# A nanobody against an Amycolatopsis helical bundle

A tyrosine, the only aromatic residue of the site, sits in a loop beside a helical surface of mixed aliphatic, polar and charged side chains. It belongs to the target, a three-helix bundle dimerization domain-containing protein from Amycolatopsis.

Target sequence: MTDAHTIGDISSGQLEGRLAALTDRLARSYPAVPPDTVIRLVLNESGRFTYARVRSFVHILVERAARKQLDQRLTRS

Starting nanobody (VHH): QVQLVESGGALVQPGGSLRLSCAASGFTISNKLLRWYRQAPGKEREWVAGMLGGGTFTSYEDSVKGRFTISRDDARNTVYLQMNSLKPEDTAVYYCNVESYYEYWGQGTQVTVSS

The two are predicted to dock like this:
Amino acid sequence: MTDAHTIGDISSGQLEGRLAALTDRLARSYPAVPPDTVIRLVLNESGRFTYARVRSFVHILVERAARKQLDQRLTRS
Amino acid sequence: QVQLVESGGALVQPGGSLRLSCAASGFTISNKLLRWYRQAPGKEREWVAGMLGGGTFTSYEDSVKGRFTISRDDARNTVYLQMNSLKPEDTAVYYCNVESYYEYWGQGTQVTVSS
């Protein structure tokens, strides 16, 4: 188990750091999408969850919303 | 005591420039999500600019892209918004927002662009 790496991530525990890591993951997962679009999406989605009861879950909500929008962007109907 | 204080708002003519400052006290901005919002009279507050990854990632609302620049000075614990080529539609109260586990807002600074 890599608990030391997980503890380090939790210890730095910053929403900013989690959203930066998310931005990197999304850019790799959606290489056809310009990086500026991914950055803007993460920033916009984070701001939309201002009313979240527990701020530590904001990055999970942002990832879910961002992936849905990126998937829709790649799915043309 | 945690506080964000915006300053630099003023009355300016179209085409002018302003630099807004947001000074943080009681915490450091270095590992925080940094944003600017604005709210014009009778409108909902809108996101203007944001920064994450310690400055590696920045993004802007389409209507201000190329005219506004978000920046930070960790030594002064301050976030900035440089606003160039100002237009009447930029008239608003501008708010600094800093987020980590908790979200912090300043009181706002009024920017008025009018001939």

Numbering is sequential along each chain, rather than by an antibody scheme. All structures and binding effects here come from computation, and none from experiment. Each trial makes substitutions in the working design, the best so far, and is compared with it. The starting nanobody has no reliably predicted position on the target.

## The binder's complementarity-determining regions (CDRs)

Trial 1 makes K32->G/F57->A/E99->P, one substitution in each CDR, and the predicted effect is negative. Two charges and an aromatic ring disappear, while glycine loosens the backbone and proline restricts it. Neither design can be placed with confidence, so no contact explains the result.

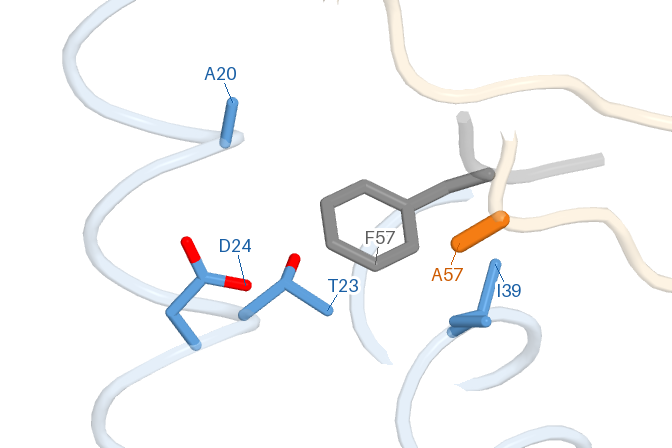
Binder F57->A with target A20, T23, D24 and I39; close-ups show the old side chain in gray, the new in orange and target residues in blue. Here and below, any dashes link polar atoms that lie close in one sampled model; the text goes by what most predictions agree on, which may be fewer bonds.

In trial 2, R35->S/Y101->V leaves predicted binding about the same. CDR1 gives up a long, positive side chain, and CDR3 trades an aromatic ring for a small branched group. The binder's position remains uncertain, so this says little about either residue's value in an interface. The starting sequence stays.

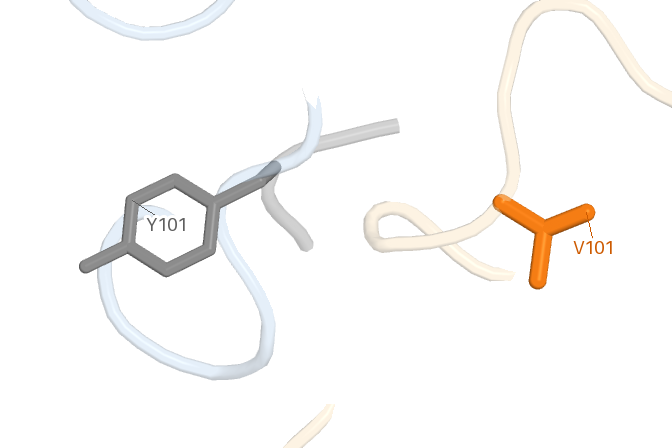
Binder Y101->V, with the old binder laid onto the new pose and no target residue close enough to draw.

Trial 3, L33->K/S59->F, comes out behind in the prediction. It puts a charge at a hydrophobic CDR1 position and a bulky ring in place of a small CDR2 hydroxyl. Without a dependable pose, the cause is unresolved.

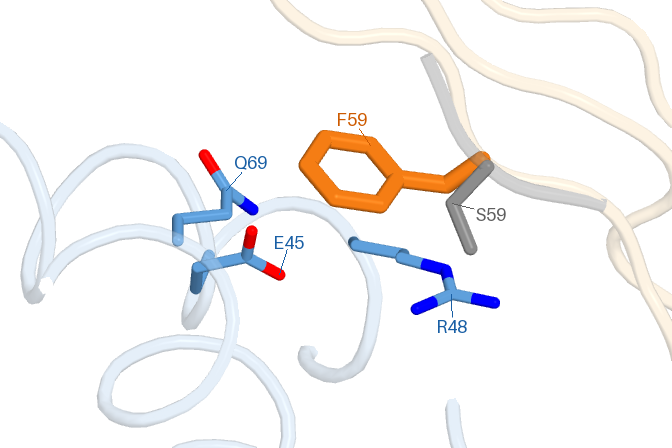
Binder S59->F with target E45, R48 and Q69, the old binder laid onto the new pose.

The pair in trial 4, G50->Y/S100->I, is predicted to diminish binding. Both substitutions add bulk and nonpolar surface, in CDR2 and CDR3 respectively, but the model still offers no trustworthy contacts to interpret. The working design remains the starting nanobody.

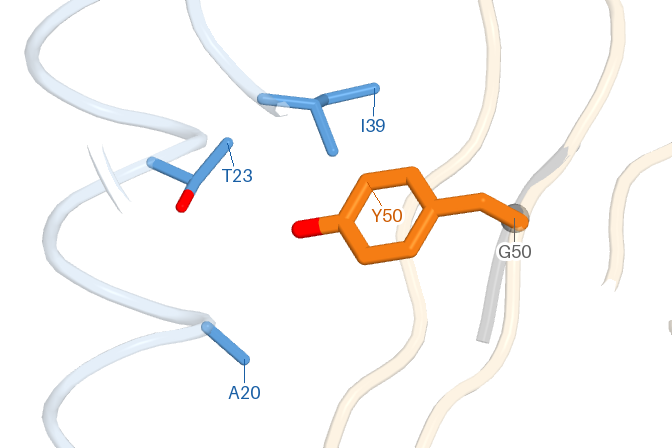
Binder G50->Y with target A20, T23 and I39, the old binder laid onto the new pose.

Trial 5 makes F57->L/E103->S and is predicted to boost binding. A defined pose now emerges. Binder L57 in CDR2 rests against target A20, T23 and I39, while binder S103 in CDR3 just grazes target T50. Leucine may fit this patch of small and branched side chains better than a rigid ring, while filling more of it than alanine would. Removing the CDR3 charge could also matter, so neither substitution takes sole credit. Both enter the working design.

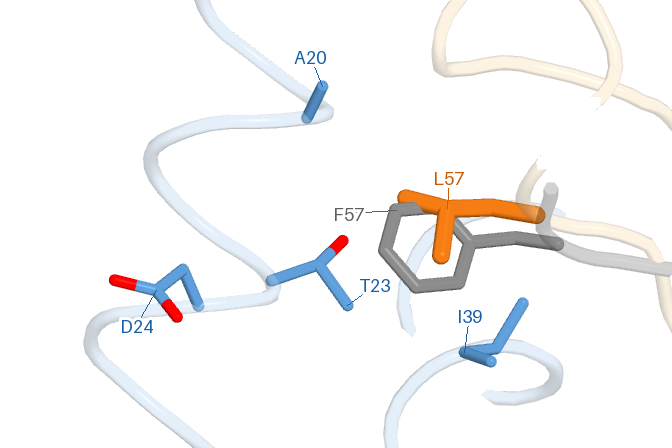
Binder F57->L with target A20, T23, D24 and I39.

With R35->G/L52->V/Y101->F, trial 6 comes out far behind in the prediction. Beforehand, binder R35 hydrogen-bonds to target S46 and T50, binder L52 lies against target E16, L19, A20 and L43, and binder Y101 leans on target R55. Afterward, the pose is no longer reliable. Glycine cannot replace arginine's side-chain bonds, and valine has less reach than leucine. Either could contribute, as could the missing tyrosine hydroxyl, and all three are discarded.

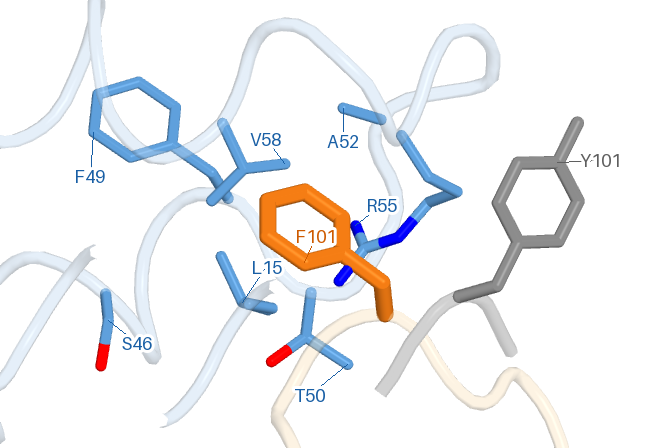
Binder Y101->F with target residues including L15, T50 and R55, the variant laid onto the earlier design's pose.

## CDR3 and the turn of CDR2

Trial 7 introduces G55->H/E99->D/Y101->D, and the predicted effect is positive. Binder D99 keeps the salt bridge that E99 makes with target R55 but gives up its packing against target L15. Binder D101 touches and hydrogen-bonds to target S11, replacing the tyrosine's contact with target R55. Binder position 55 has no persistent contact before or after.

Elsewhere, binder R35 gains a hydrogen bond to the target L43 backbone, the binder S100 backbone bonds to target R55, and binder S103 settles against target T50. Binder S59 loses its bond to the target R40 backbone. Shorter side chains may let CDR3 seat more closely, although the individual effects are not separated. All three substitutions are carried forward.

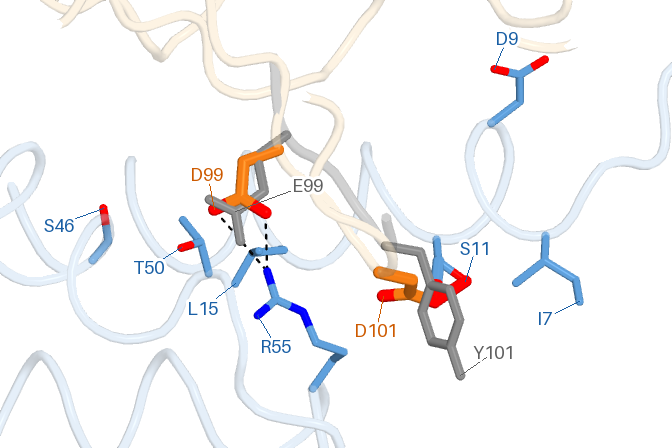
Binder E99->D/Y101->D with target residues including S11, L15, T50 and R55.

In trial 8, G54->S is predicted to be harmful. The serine keeps this CDR2 position's backbone hydrogen bond to target E16 and adds another through its hydroxyl. However, binder L57 loses its packing against target A20 and T23, and binder R35 loses its bond to the target L43 backbone. Glycine may allow a turn that serine strains, so that a local gain costs contacts farther away. G54 stays.

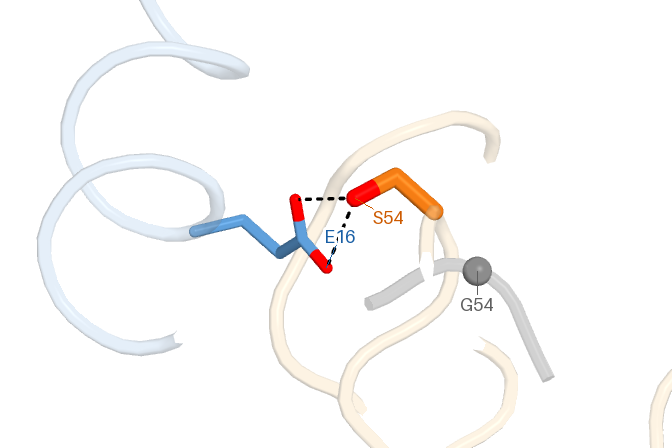
Binder G54->S with target E16.

Trial 9, Y102->R, is predicted to be harmless but brings no clear gain. Neither side chain at this CDR3 position makes lasting contact with the target, which probably explains why exchanging a ring for a positive charge matters so little. The working design keeps Y102.

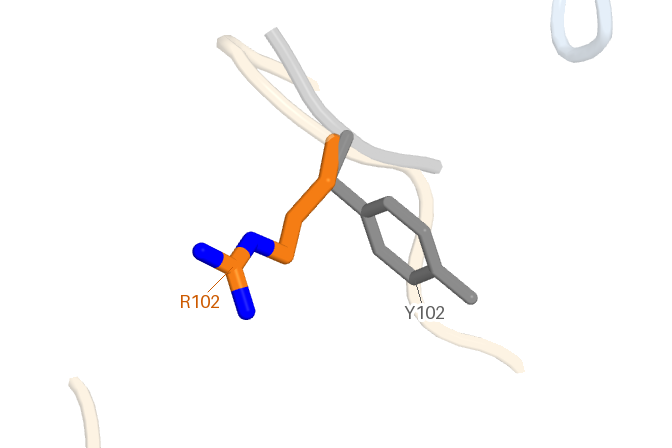
Binder Y102->R, with no target residue close enough to draw.

## The target's helical face

Trial 10 makes L33->R in CDR1 and is predicted to boost binding greatly. The leucine lies against target L15, E16 and L19. The arginine forms a salt bridge with target E16, packs along L19, L43 and S46, and hydrogen-bonds to both the side chain and backbone of S46. It appears to suit this mixed surface because its aliphatic stem can cover leucines while its charged tip reaches polar partners.

The pose also shifts. Binder S59 gains packing against target D36, the binder Y60 backbone bonds to that same aspartate, and binder D99 bonds to target T50. Binder R35 lets go of target S46, and binder W47 of target L43. As the only substitution, R33 earns the credit and joins the working design.

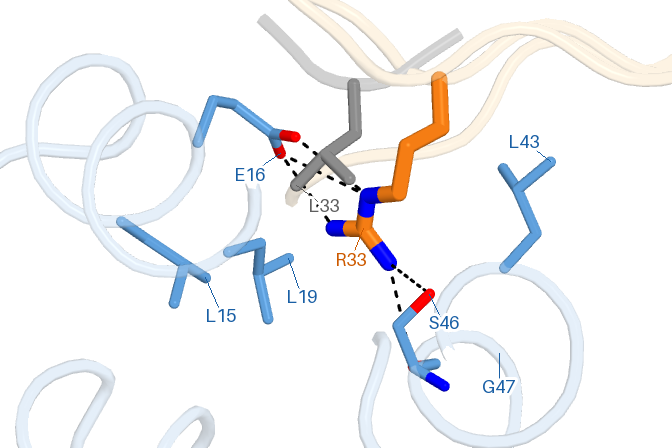
Binder L33->R with target L15, E16, L19, L43, S46 and G47.

For trial 11, M51->P/H55->R/D99->N, the predicted effect is strongly negative. The binder adopts a different pose, in which its N99 meets target L15 and E16 in place of D99's hydrogen bond and packing with target T50. Binder position 51 loses a faint contact with target L43, and binder position 55 still has no steady partner. Proline may distort the strand leading into the CDR2 turn, but the two charge changes could also be responsible.

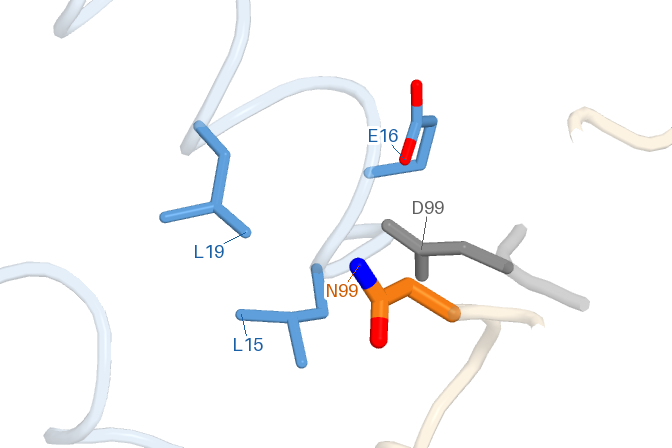
Binder D99->N with target L15, E16 and L19, the old binder laid onto the new pose.

Trial 12, G50->M/S59->K, is predicted to diminish binding sharply. In the working design, binder G50 only brushes target L43, while binder S59 nestles among target D36, I39 and R40 and hydrogen-bonds to the side chain and backbone of D36. The variant has no dependable pose. Lysine might seem a good partner for an aspartate, but there may be too little room for long side chains at one or both positions. Neither is kept.

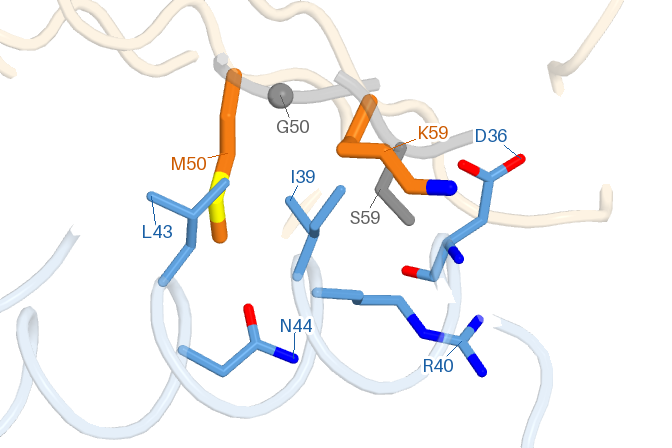
Binder G50->M/S59->K with target D36, I39, R40, L43 and N44.

## Around target E16 and the T50–Y51 loop

Trial 13 combines N31->G/Y102->R and comes out ahead in the prediction. Binder position 31 remains in marginal contact with target E16, and binder R102 rests against target Y51, as Y102 does beforehand. Binder L52 gains packing against target L19, while binder D101 loses a salt bridge with target R55. These changes do not clearly explain the gain. Although Y102->R alone is neutral in trial 9, the pose has since shifted, so G31 cannot be given the credit. Both substitutions are carried forward.

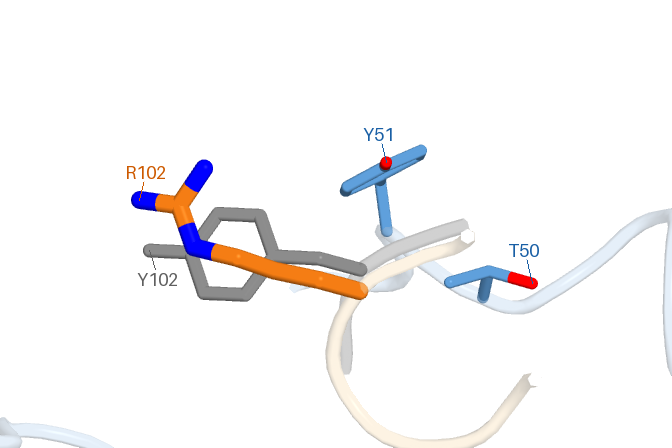
Binder Y102->R with target T50 and Y51.

In trial 14, R33->N/L57->Y/D101->H is predicted to be very harmful. Binder N33 still touches target L43 and bonds to S46, but the salt bridge to E16 and the packing against E16, L19 and S46 are gone. Binder S100 also loses its hydrogen bond to target E16. Binder Y57 trades contact with target A20 for packing and a hydrogen bond with D24, binder H55 picks up A20, and binder position 101 stays peripheral. The weakened hold on target E16 is a plausible cause, though it is not isolated.

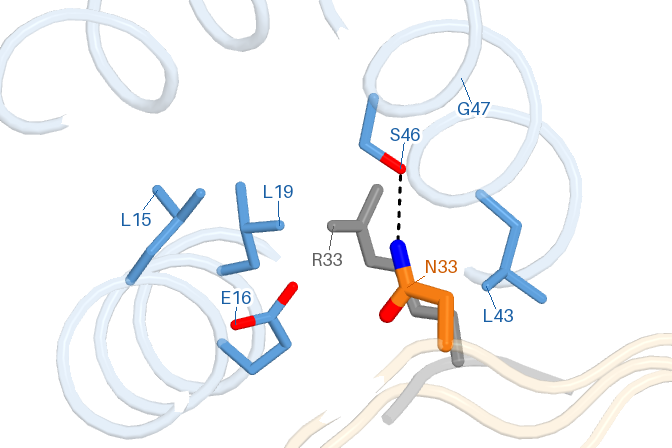
Binder R33->N with target L15, E16, L19, L43, S46 and G47.

Trial 15 makes R35->K/L57->Y/D99->T, with a negative predicted effect. Binder K35 preserves the bond to the target L43 backbone, and binder Y57 keeps leucine's partners while adding a bond to target D24. Binder D101 even regains its salt bridge with target R55. Against this, binder T99 touches target T50 without bonding to it, and target E16 loses both its packing with binder R33 and its bond with binder S100. The losses seem to outweigh the additions, and the working design is unchanged.

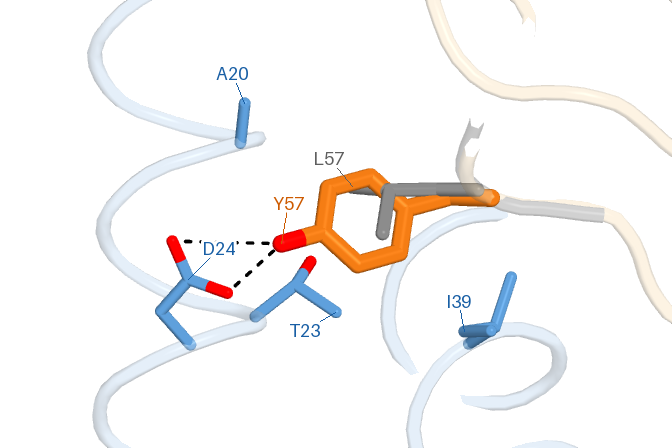
Binder L57->Y with target A20, T23, D24 and I39.

D99->E, in trial 16, comes out behind in the prediction. Glutamate retains the charge, along with aspartate's hydrogen bond and packing with target T50, yet neighboring binder S100 loses its bond to target E16. The extra methylene may push CDR3 out of position. Because this substitution is made alone, it supports a preference for the shorter acid in this pose, and D99 stays.

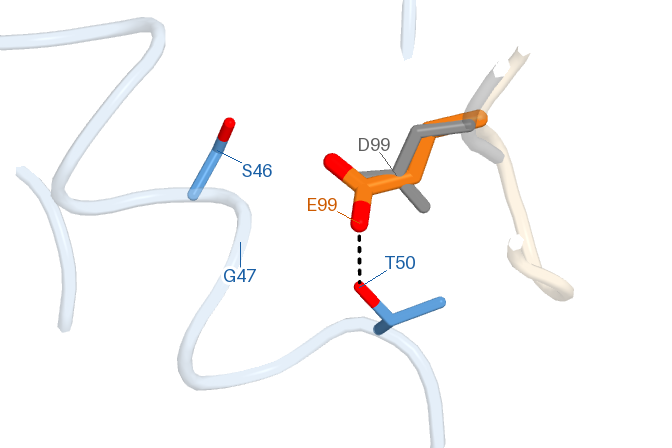
Binder D99->E with target S46, G47 and T50.

Trial 17, K32->Y/T58->M, is predicted to diminish binding greatly. Binder position 32 only skims target E16 before and after, and binder M58 adds a faint contact with target D36 to threonine's equally faint one with I39. Target E16 gains a hydrogen bond from the binder G53 backbone and loses the one from binder S100. The larger side chains may disturb their neighbors, but the contacts do not explain so large a drop. Both are discarded.

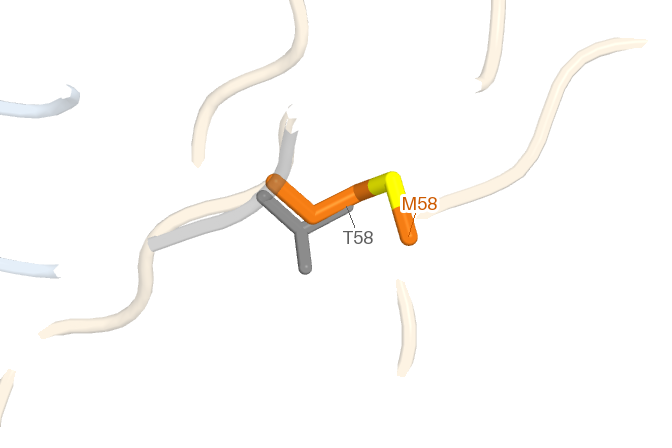
Binder T58->M, with no target residue close enough to draw.

## The whole interface

The best design is the one from trial 13, which carries N31->G/L33->R/G55->H/F57->L/E99->D/Y101->D/Y102->R/E103->S. It comes out far ahead of the starting nanobody in the prediction, with a confidently modelled interface.

Final sequence: QVQLVESGGALVQPGGSLRLSCAASGFTISGKRLRWYRQAPGKEREWVAGMLGGHTLTSYEDSVKGRFTISRDDARNTVYLQMNSLKPEDTAVYYCNVDSDRSYWGQGTQVTVSS

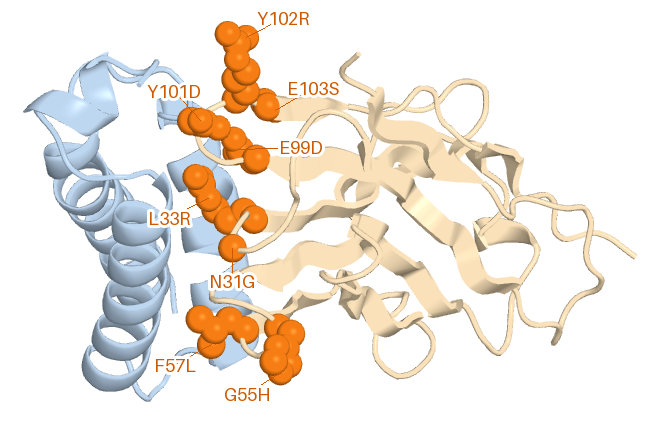
The final complex, with the target in pale blue, the binder in pale orange and side chains that differ from the start as orange spheres.

On the helical face, the predictions favor arginine at binder position 33, pairing with target E16, bonding to S46 and covering L19 and L43. This is the most clearly isolated gain. Around it, the favored design uses medium-sized aliphatic side chains: binder L52 against target L19 and L43, and binder L57 against target A20, T23 and I39. Binder R35 supplies a hydrogen bond to the target L43 backbone.

At one edge, the small hydroxyl side chain of binder S59 bonds to target D36. Two untested framework residues join it, with binder K65 forming a salt bridge to D36 and binder W47 lying against target R40. At the other edge, the predictions favor a short acid at binder position 99, bonded to target T50, while binder R102 and the S103 backbone engage target Y51. The bond from binder S100 to target E16 appears worth preserving, since every variant that loses it falls behind.

The predictions disfavor serine in place of binder G54 and lengthening binder D99 to glutamate. Less certainly, because the evidence comes from combined substitutions, they discourage shortening binder R33, placing an aromatic ring at 57, introducing proline at 51, and adding bulk at 32, 50, 58 or 59. A new hydrogen bond is not enough to improve predicted binding here when it comes at the expense of the surrounding contacts.